# Shaping a helical minibinder against a bacterial Bro-N domain protein

The target is a bacterial Bro-N domain-containing protein, and the sequence used here may be just one of its domains.

Target sequence: MGYEKEIVLFEIEDKSIALPVSIESDTVWLSANQMSVLFGSDEKTIRKHINNVFSEELIRENNTQKMRVVGVKQPVPFYTSDVIISVGYRVKSKRGVEFRRWANSALKE

The site combines a loop with several neighboring helices. Facing it is a 63-residue minibinder that makes contact through two helices and the loop between them.

Starting binder: MDEKIEIYLQLQENLKEQLMIVLKKYPPGSEKYRRIIDFLDPLQYFAQQAFKEYLEEEKKKNQ

Folding the sequences together gives this model.
């Protein structure tokens, strides 16, 4: 399989853009603005969904980590896979539909 | 330049960094490796498609 070799190539080619993101968990982390562009929904709407997820489904303390981002003075909150999935189910965008289609297929297994 | 372009690039870089961490930290075939990769791979694809679609929309606005 070639994905391990492809990843090494991306790292070598892209080292000029350094983003010191520290990841220590068994989960994936995205910021609100990254979810905004991923799902094609404005950041205000994404933040509203995140707040609703924390009031209804998940514990903020267990699903938020502040990380340093290049060019940003204040640490930025990043959210776990569980938050990303829950937000994906709430967004009403075309990309949200594609995301939910994938998520539903993965849940069959 | 464009703030949205920066965010699209940061998203892609973040996912690459996280993928590299998983590939170095966990042996292939472990349960943790599979669960994380199964989520990261489609996210990388969706992020790439989102960026391509954004760039195409920006080209149309400049015509």
């Amino acid at each position: 399989m070639g994905y391990e070799k492809e990843i090494v190539l991306f790292e070598i080619e892209d080292k000029s853009i350094a983003l010191p993101v520290s990841i220590e968990s068994d989960t994936v982390w995205l910021s609100a603005n990254q979810m905004s562009v991923l799902f094609g929904s404005d950041e205000k709407t994404i933040r509203k969904h995140i707040n609703n997820v924390f009031s209804e489904e998940l514990i903020r303390e267990n699903n938020t980590q502040k990380m340093r981002v290049v060019g940003v003075k204040q640490p930025v909150p990043f959210y776990t896979s569980d938050v990303i999935i829950s937000v994906g189910y709430r967004v009403k965008s075309k990309r949200g539909v594609e995301f939910r289609r994938w998520a539903n297929s993965a849940l069959k297994e | 330049m464009d703030e949205k372009i920066e965010i699209y690039l940061q998203l892609q870089e973040n996912l690459k960094e996280q993928l590299m961490i998983v590939l170095k930290k966990y042996p292939p075939g472990s349960e943790k490796y599979r669960r994380i990769i199964d989520f990261l791979d489609p996210l990388q694809y969706f992020a790439q498609q989102a960026f391509k679609e954004y760039l195409e929309e920006e080209k149309k606005k400049n015509q």

All structures and binding changes here come from computer prediction, and none is measured in the lab. Each round mutates the baseline, the best design so far, and compares the variant with it. Mutations always refer to the binder, and target residues are marked as such.

## Helix 2 and its partners

Round 1 makes F39Y. In helix 2, F39 nestles among target V28, S81, I84, I85 and W102, a mostly hydrophobic patch. If F39Y is tested, it should come out behind the baseline. Y39 keeps only target S81 and I85, and new contacts from binder R35 to target D26 and binder L43 to target V28 do not compensate. The added hydroxyl is probably hard to accommodate in such nonpolar surroundings.

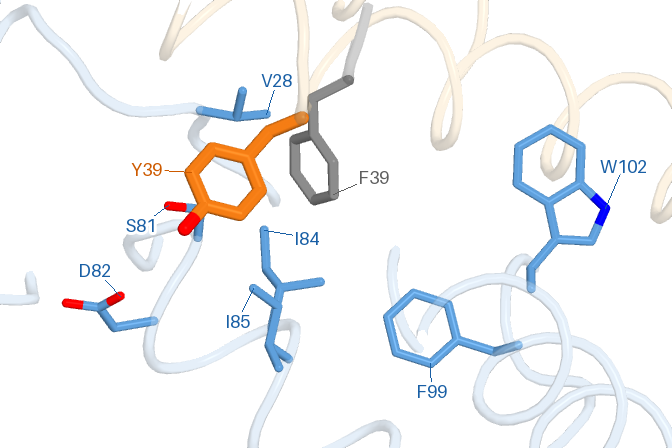
F39Y beside target V28, S81, I84, I85 and W102, with the old side chain gray, the new one orange and target residues blue. Throughout, dashed lines are the polar contacts of just the one model drawn; the text goes by what most predictions agree on, which may be fewer bonds.

Round 2 makes I36L, one turn earlier, where I36 leans on target D26. Of the two, the baseline and the I36L variant, the better predicted binder is the variant. L36 touches target T27 as well as D26. Leucine branches farther from the backbone than isoleucine, which may let it cover more of the target loop while also suiting the helix. I36L joins the baseline.

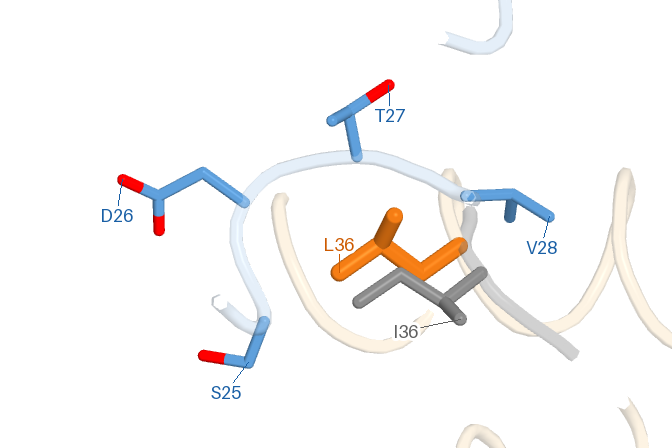
I36L with target S25, D26, T27 and V28.

Round 3 makes Y8L/Y26F/F46L. Y8, in helix 1, touches target V37 and hydrogen-bonds to target R95. Y26, in the loop, hydrogen-bonds to target D26, and F46, in helix 2, lies against target E98, F99 and W102. Carrying these mutations, the binder forms a predicted interaction that is stronger than the baseline's.

Both tyrosine hydrogen bonds go, but L8 still meets target V37 and F26 rests on target S25. L46 trades target W102 for L38 and R95, while binder L43 gains target F99. Elsewhere, binder E53 is no longer close to the like charge of target E98, though binder I21 loses target I23 and A50 loses a backbone hydrogen bond to target R95. Better nonpolar fit may outweigh the losses, but no single mutation can be credited. All three are carried forward.

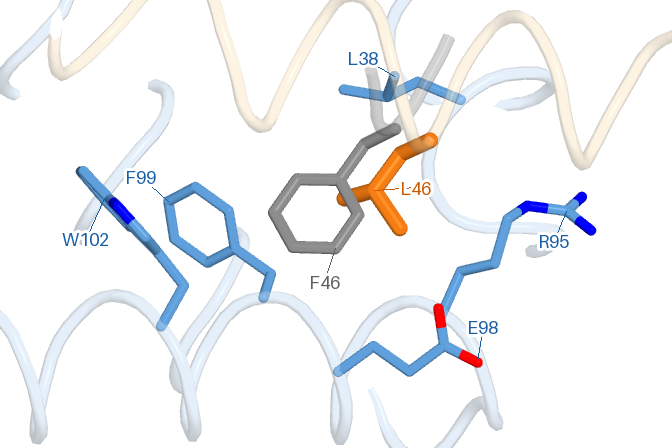
F46L with target L38, R95, E98, F99 and W102.

Round 4 makes L46E, replacing the leucine that sits among target L38, R95, E98 and F99. The L46E variant's predicted affinity sinks far below the baseline. E46 retains only target E98, an acid like itself. Charge repulsion and lost hydrophobic contact are the likely costs, so L46 stays.

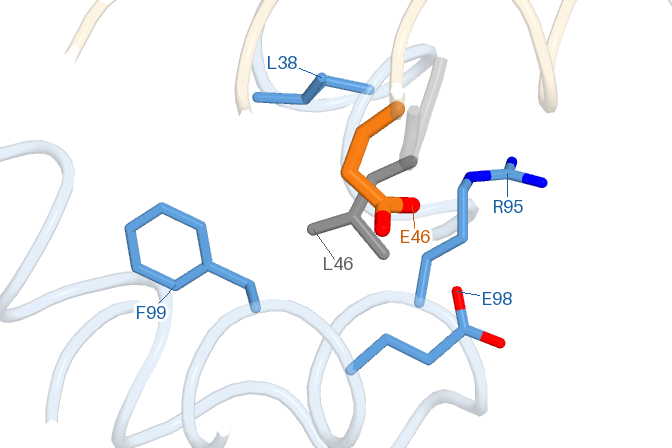
L46E with target L38, R95, E98 and F99.

Round 5 makes L36S at the residue covering target D26 and T27. With L36S, the computed affinity for the target falls. S36 only grazes target D26. Serine seems too short to span the gap: although these target residues are polar, the predictions favor leucine's reach, and L36 remains.

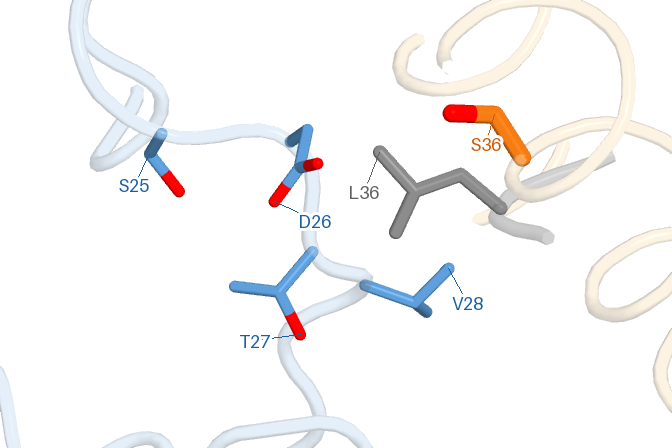
L36S with target S25, D26, T27 and V28.

## Across the two helices

Round 6 makes K4Q/E17Q/F39P. In helix 1, K4 brushes target V37 and E17 has no lasting partner, while F39 now contacts target V28, S81, I84, I85, F99 and W102. In this variant, the modelled bond with the target is far weaker than in the baseline. The binder cannot be placed reliably, so there are no new contacts to read. Proline is the natural suspect, since it removes the aromatic ring and can disturb a helix, but its effect is not isolated. The baseline stands.

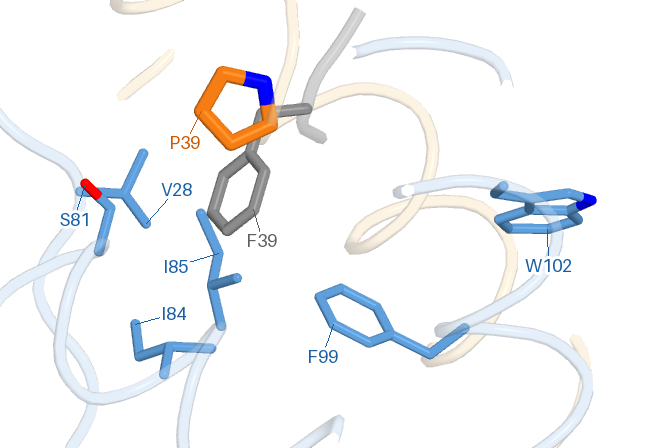
F39P with target V28, S81, I84, I85, F99 and W102.

Round 7 makes D38S. Binder D38 has only a glancing contact with target W102. If D38S is tested, it should come out about level with the baseline. S38 finds no consistent partner, which suggests that the aspartate and its charge contribute little to the interface. The mutation is not adopted.

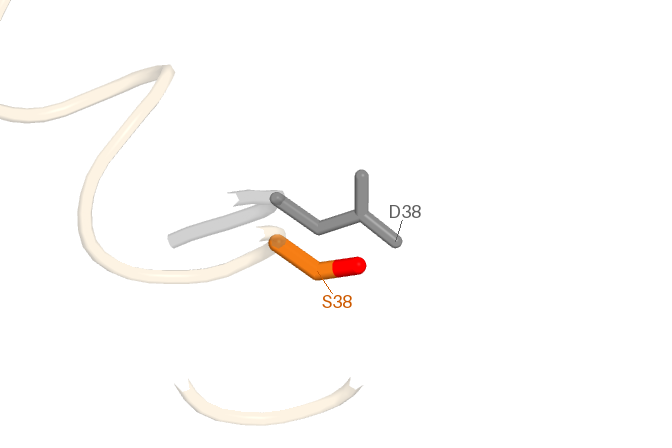
D38S, with no target residue near enough to be drawn.

Round 8 makes I7Y/Q18I in helix 1. I7 lies against target N33, Q34 and V37, while Q18 touches target V28 and W29 and hydrogen-bonds to the W29 backbone. Between the baseline and this variant, the better predicted binder is the baseline, by a wide margin. The variant's position on the target is uncertain. Isoleucine cannot make glutamine's side-chain hydrogen bond, and tyrosine may be too bulky at position 7; either or both could be responsible.

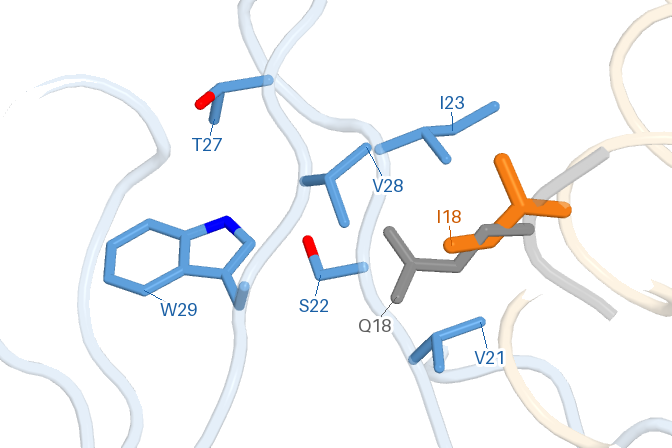
Q18I with target I23, T27, V28 and W29.

Round 9 makes F39L/Q44M. F39 occupies the hydrophobic patch, whereas Q44 makes no regular contact with the target. Carrying F39L/Q44M, the binder forms a predicted interaction that roughly matches the baseline's. The binder shifts, and L39 holds target V28, S81, I85 and F99 while letting go of I84 and W102. M44 remains unengaged. With the tyrosine result, this suggests that nonpolar character matters more at position 39 than an aromatic ring does. The baseline is unchanged.

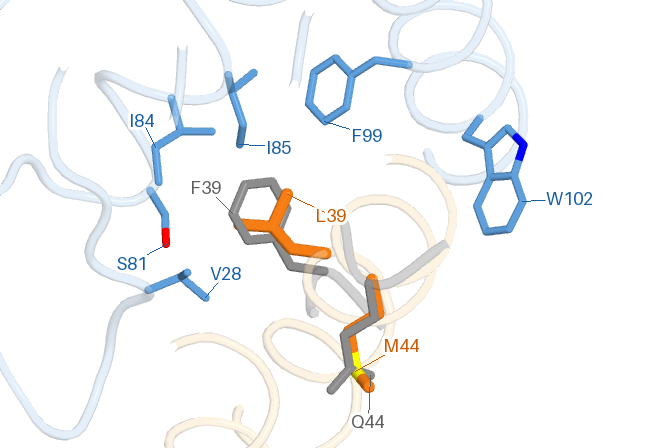
F39L/Q44M with target V28, S81, I84, I85, F99 and W102.

## Helix 1 near target V28 and L30

Round 10 makes L15Q. L15 is in only light contact with target V28 and L30. The L15Q variant's predicted affinity drops far below the baseline. Q15 just brushes target L38, and such faint contacts do not explain so large a change. Leucine may help seal a hydrophobic region or support the binder's own fold, and it is retained.

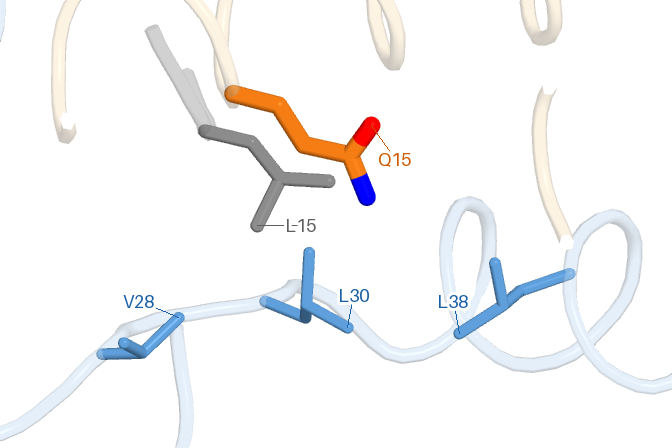
L15Q with target V28, L30 and L38.

Round 11 makes L15V/L46I, changing the leucine near target V28 and L30 and the one against target L38, R95, E98 and F99. With L15V/L46I, the expected affinity falls sharply. V15 skims only target L30, I46 loses target E98, and binder L43 moves from target F99 to L38. Both new side chains are hydrophobic but branch next to the backbone, which may suit these helical sites poorly. Their effects cannot be separated, and neither is kept.

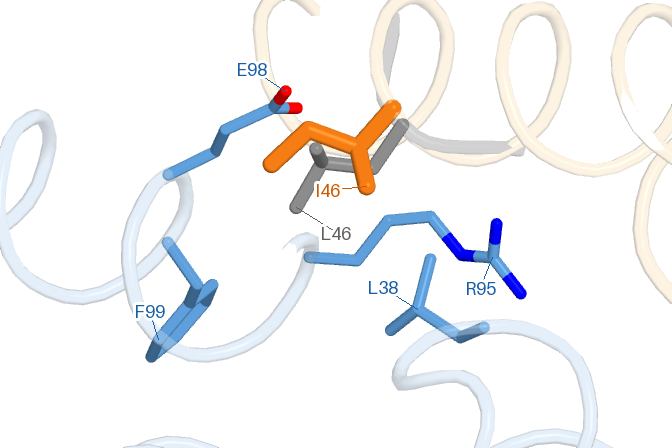
L46I with target L38, R95, E98 and F99.

Round 12 makes N14Y/L15I/K24R. N14 hydrogen-bonds to target Q34 and the backbone of target W29, L15 lightly meets target V28 and L30, and K24 has no stable partner. In this variant, the predicted bond with the target is much weaker than in the baseline.

The binder shifts. Y14 touches target L19, P20, V28 and L30 and keeps a hydrogen bond to the W29 backbone, but not to Q34. I15 and R24 stay out of steady contact. Binder Y45 gains target W102 and L46 gains target F39, yet binder I7 loses target N33 and Q34, and Q18 loses its backbone hydrogen bond. The new contacts seem to come at the expense of helix 1's original seating, though which mutation is responsible is unclear. The baseline holds.

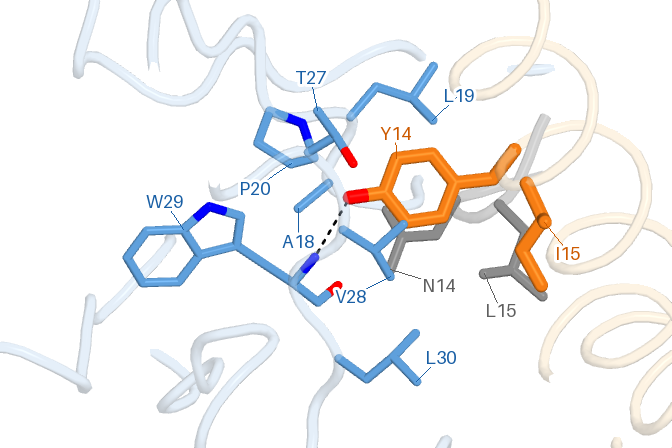
N14Y/L15I with target L19, P20, V28, W29 and L30.

## Around target L38, R95 and F99

Round 13 makes K4R/A50R. K4 grazes target V37, and A50, in helix 2, sits against target R95. If K4R/A50R is tested, it should come out far behind the baseline. R4 behaves much like the lysine. R50 reaches target V37 and L38, hydrogen-bonds to the L38 backbone and forms a salt bridge with target E98. However, it also brings a positive charge close to target R95, with which binder L46 loses contact. Repulsion and crowding plausibly outweigh the new bonds, although A50R is not tried alone. Both mutations are dropped.

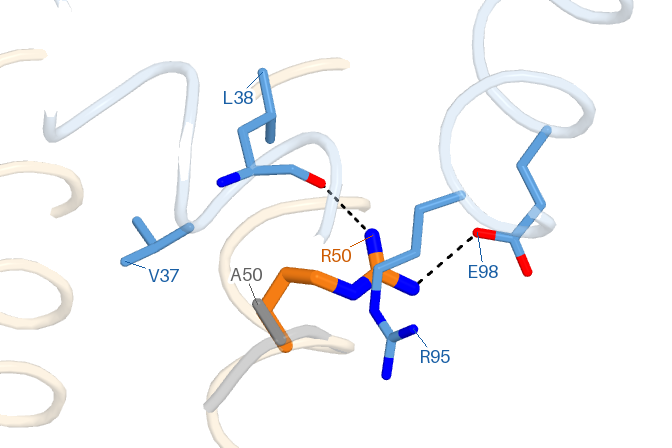
A50R with target V37, L38, R95 and E98.

Round 14 makes F26H/L36I/L43I. F26 rests on target S25, L36 on target D26 and T27, and L43 on target F99. Of the baseline and this variant, the better predicted binder is the baseline. H26 hydrogen-bonds to target S25 and I43 adds target L38, but I36 gives up target T27. Undoing the gain of round 2 probably contributes, leaving the roles of the other two mutations unresolved.

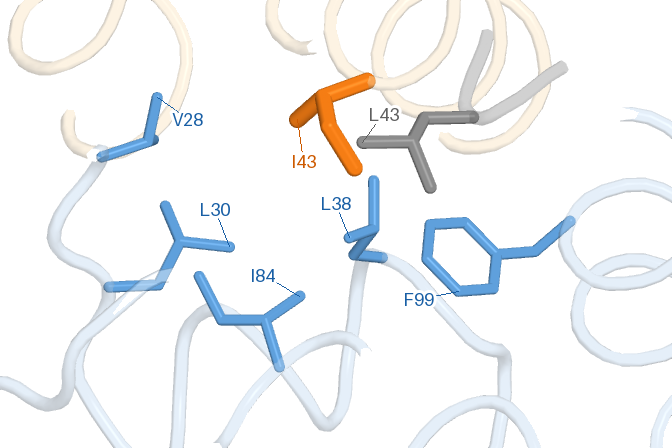
L43I with target V28, L30, L38, I84 and F99.

Round 15 makes L43F, again at the leucine facing target F99. Carrying L43F, the binder forms a predicted interaction that is far weaker than the baseline's. No trustworthy arrangement of the complex emerges. A rigid ring may simply be too large for the space between the two proteins, so L43 stays.

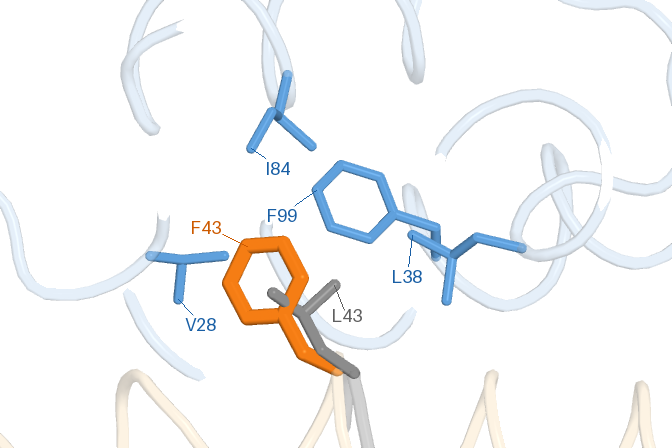
L43F with target V28, L38, I84 and F99.

Round 16 makes L43V at the same contact with target F99. The L43V variant's affinity probably sinks below the baseline, according to the prediction. V43 touches target L38 instead, and binder R35 picks up target D26. With phenylalanine and valine both falling short, this position appears to select for leucine's size and shape as well as its hydrophobicity. The baseline keeps L43.

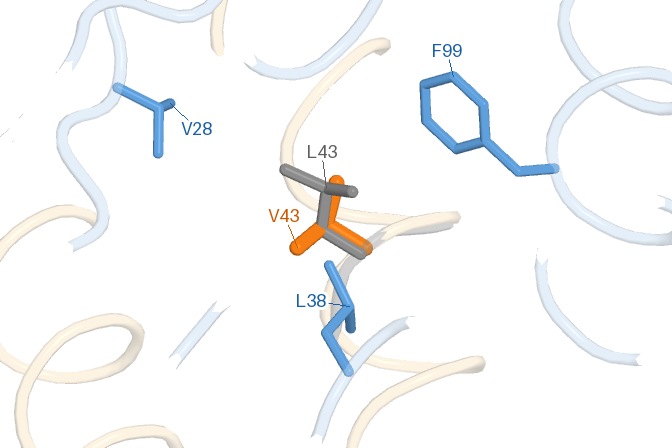
L43V with target V28, L38 and F99.

## From the target loop to W102

Round 17 makes L8M/Q18R/L36P. L8 contacts target V37, Q18 touches target V28 and W29 and hydrogen-bonds to the W29 backbone, and L36 covers target D26 and T27. With these mutations, the modelled affinity falls steeply. The variant has no dependable placement. Proline could distort helix 2, and arginine may be too long to reproduce the glutamine's hydrogen bond, but the blame cannot be apportioned. None is carried forward.

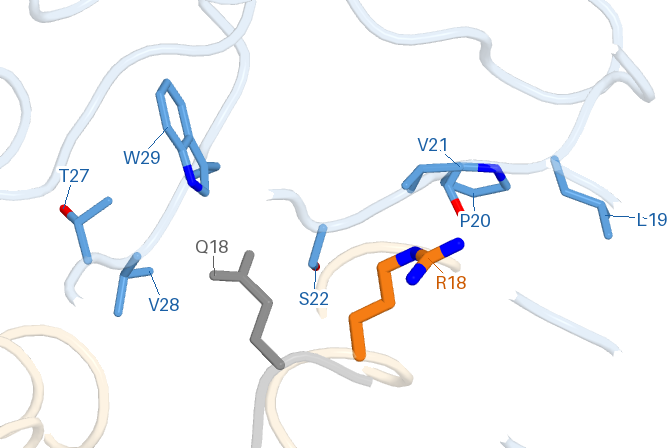
Q18R, with the variant laid onto the earlier design's pose, beside target L19, T27, V28 and W29.

Round 18 makes D38P/P42I. Binder D38 skims target W102, and P42 lies against the same tryptophan. In the D38P/P42I variant, the predicted bond with the target is stronger than in the baseline. P38 still only skims target W102, while I42 contacts both W102 and F99, and binder L43 loses target F99. Isoleucine probably covers the aromatic pair better, and moving the proline one turn earlier may also reshape helix 2. Neither mutation is tried alone, and both are kept.

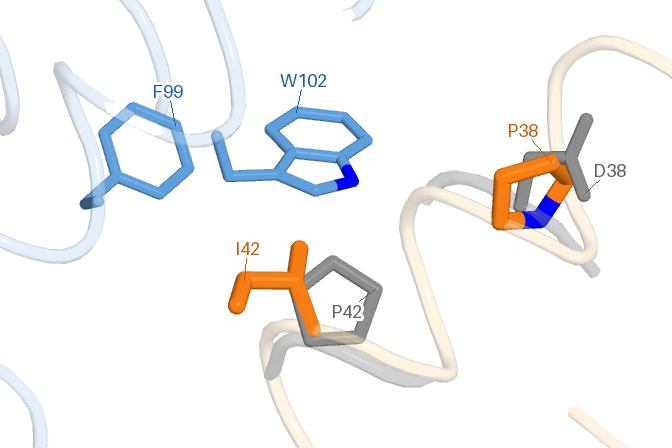
D38P/P42I with target F99 and W102.

## The interface as a whole

The best design comes from round 18 and carries Y8L/Y26F/I36L/D38P/P42I/F46L. It is predicted to bind far better than the starting binder, and its interface is modelled with confidence.

Final binder: MDEKIEILLQLQENLKEQLMIVLKKFPPGSEKYRRLIPFLDILQYLAQQAFKEYLEEEKKKNQ

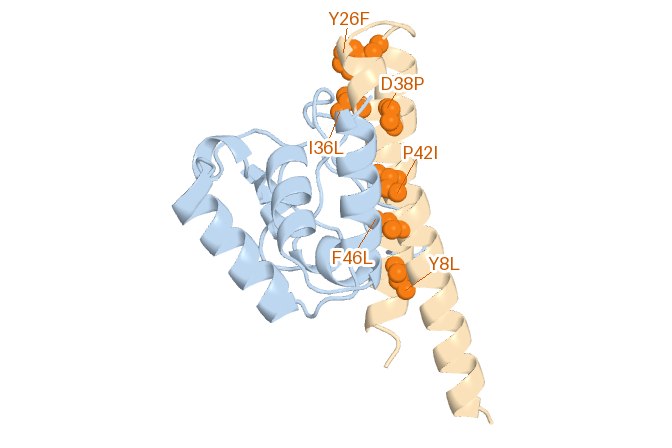
The final complex, with the target pale blue, the binder pale orange and side chains that differ from the start as orange spheres.

The predictions favor a hydrophobic face on helix 2, with each side chain fitted to its place. Binder position 39 takes phenylalanine, or apparently leucine, in the patch around target V28, I85 and F99. Isoleucine at 42, tried together with proline at 38, covers target F99 and W102. Leucine is preferred at 36 against target D26 and T27, at 46 among target L38, R95, E98 and F99, and at 15 and 43 despite their sparse direct contacts.

On helix 1, the favored design keeps nonpolar I7, L8 and L11 against the target surface from L30 to L38, with the amides of N14 and Q18 hydrogen-bonding to the target W29 backbone. Binder F26 rests on the target loop, and salt bridges from binder K32 to target D26 and binder E53 to target R95 flank the interface.

The predictions disfavor tyrosine at binder position 39, glutamine at 15, serine at 36, an acid at 46 beside target E98, and a larger or smaller side chain at 43. On the weaker evidence of combined mutations, they also argue against proline at 36 or 39, arginine at 50 beside target R95, and replacing N14 or Q18.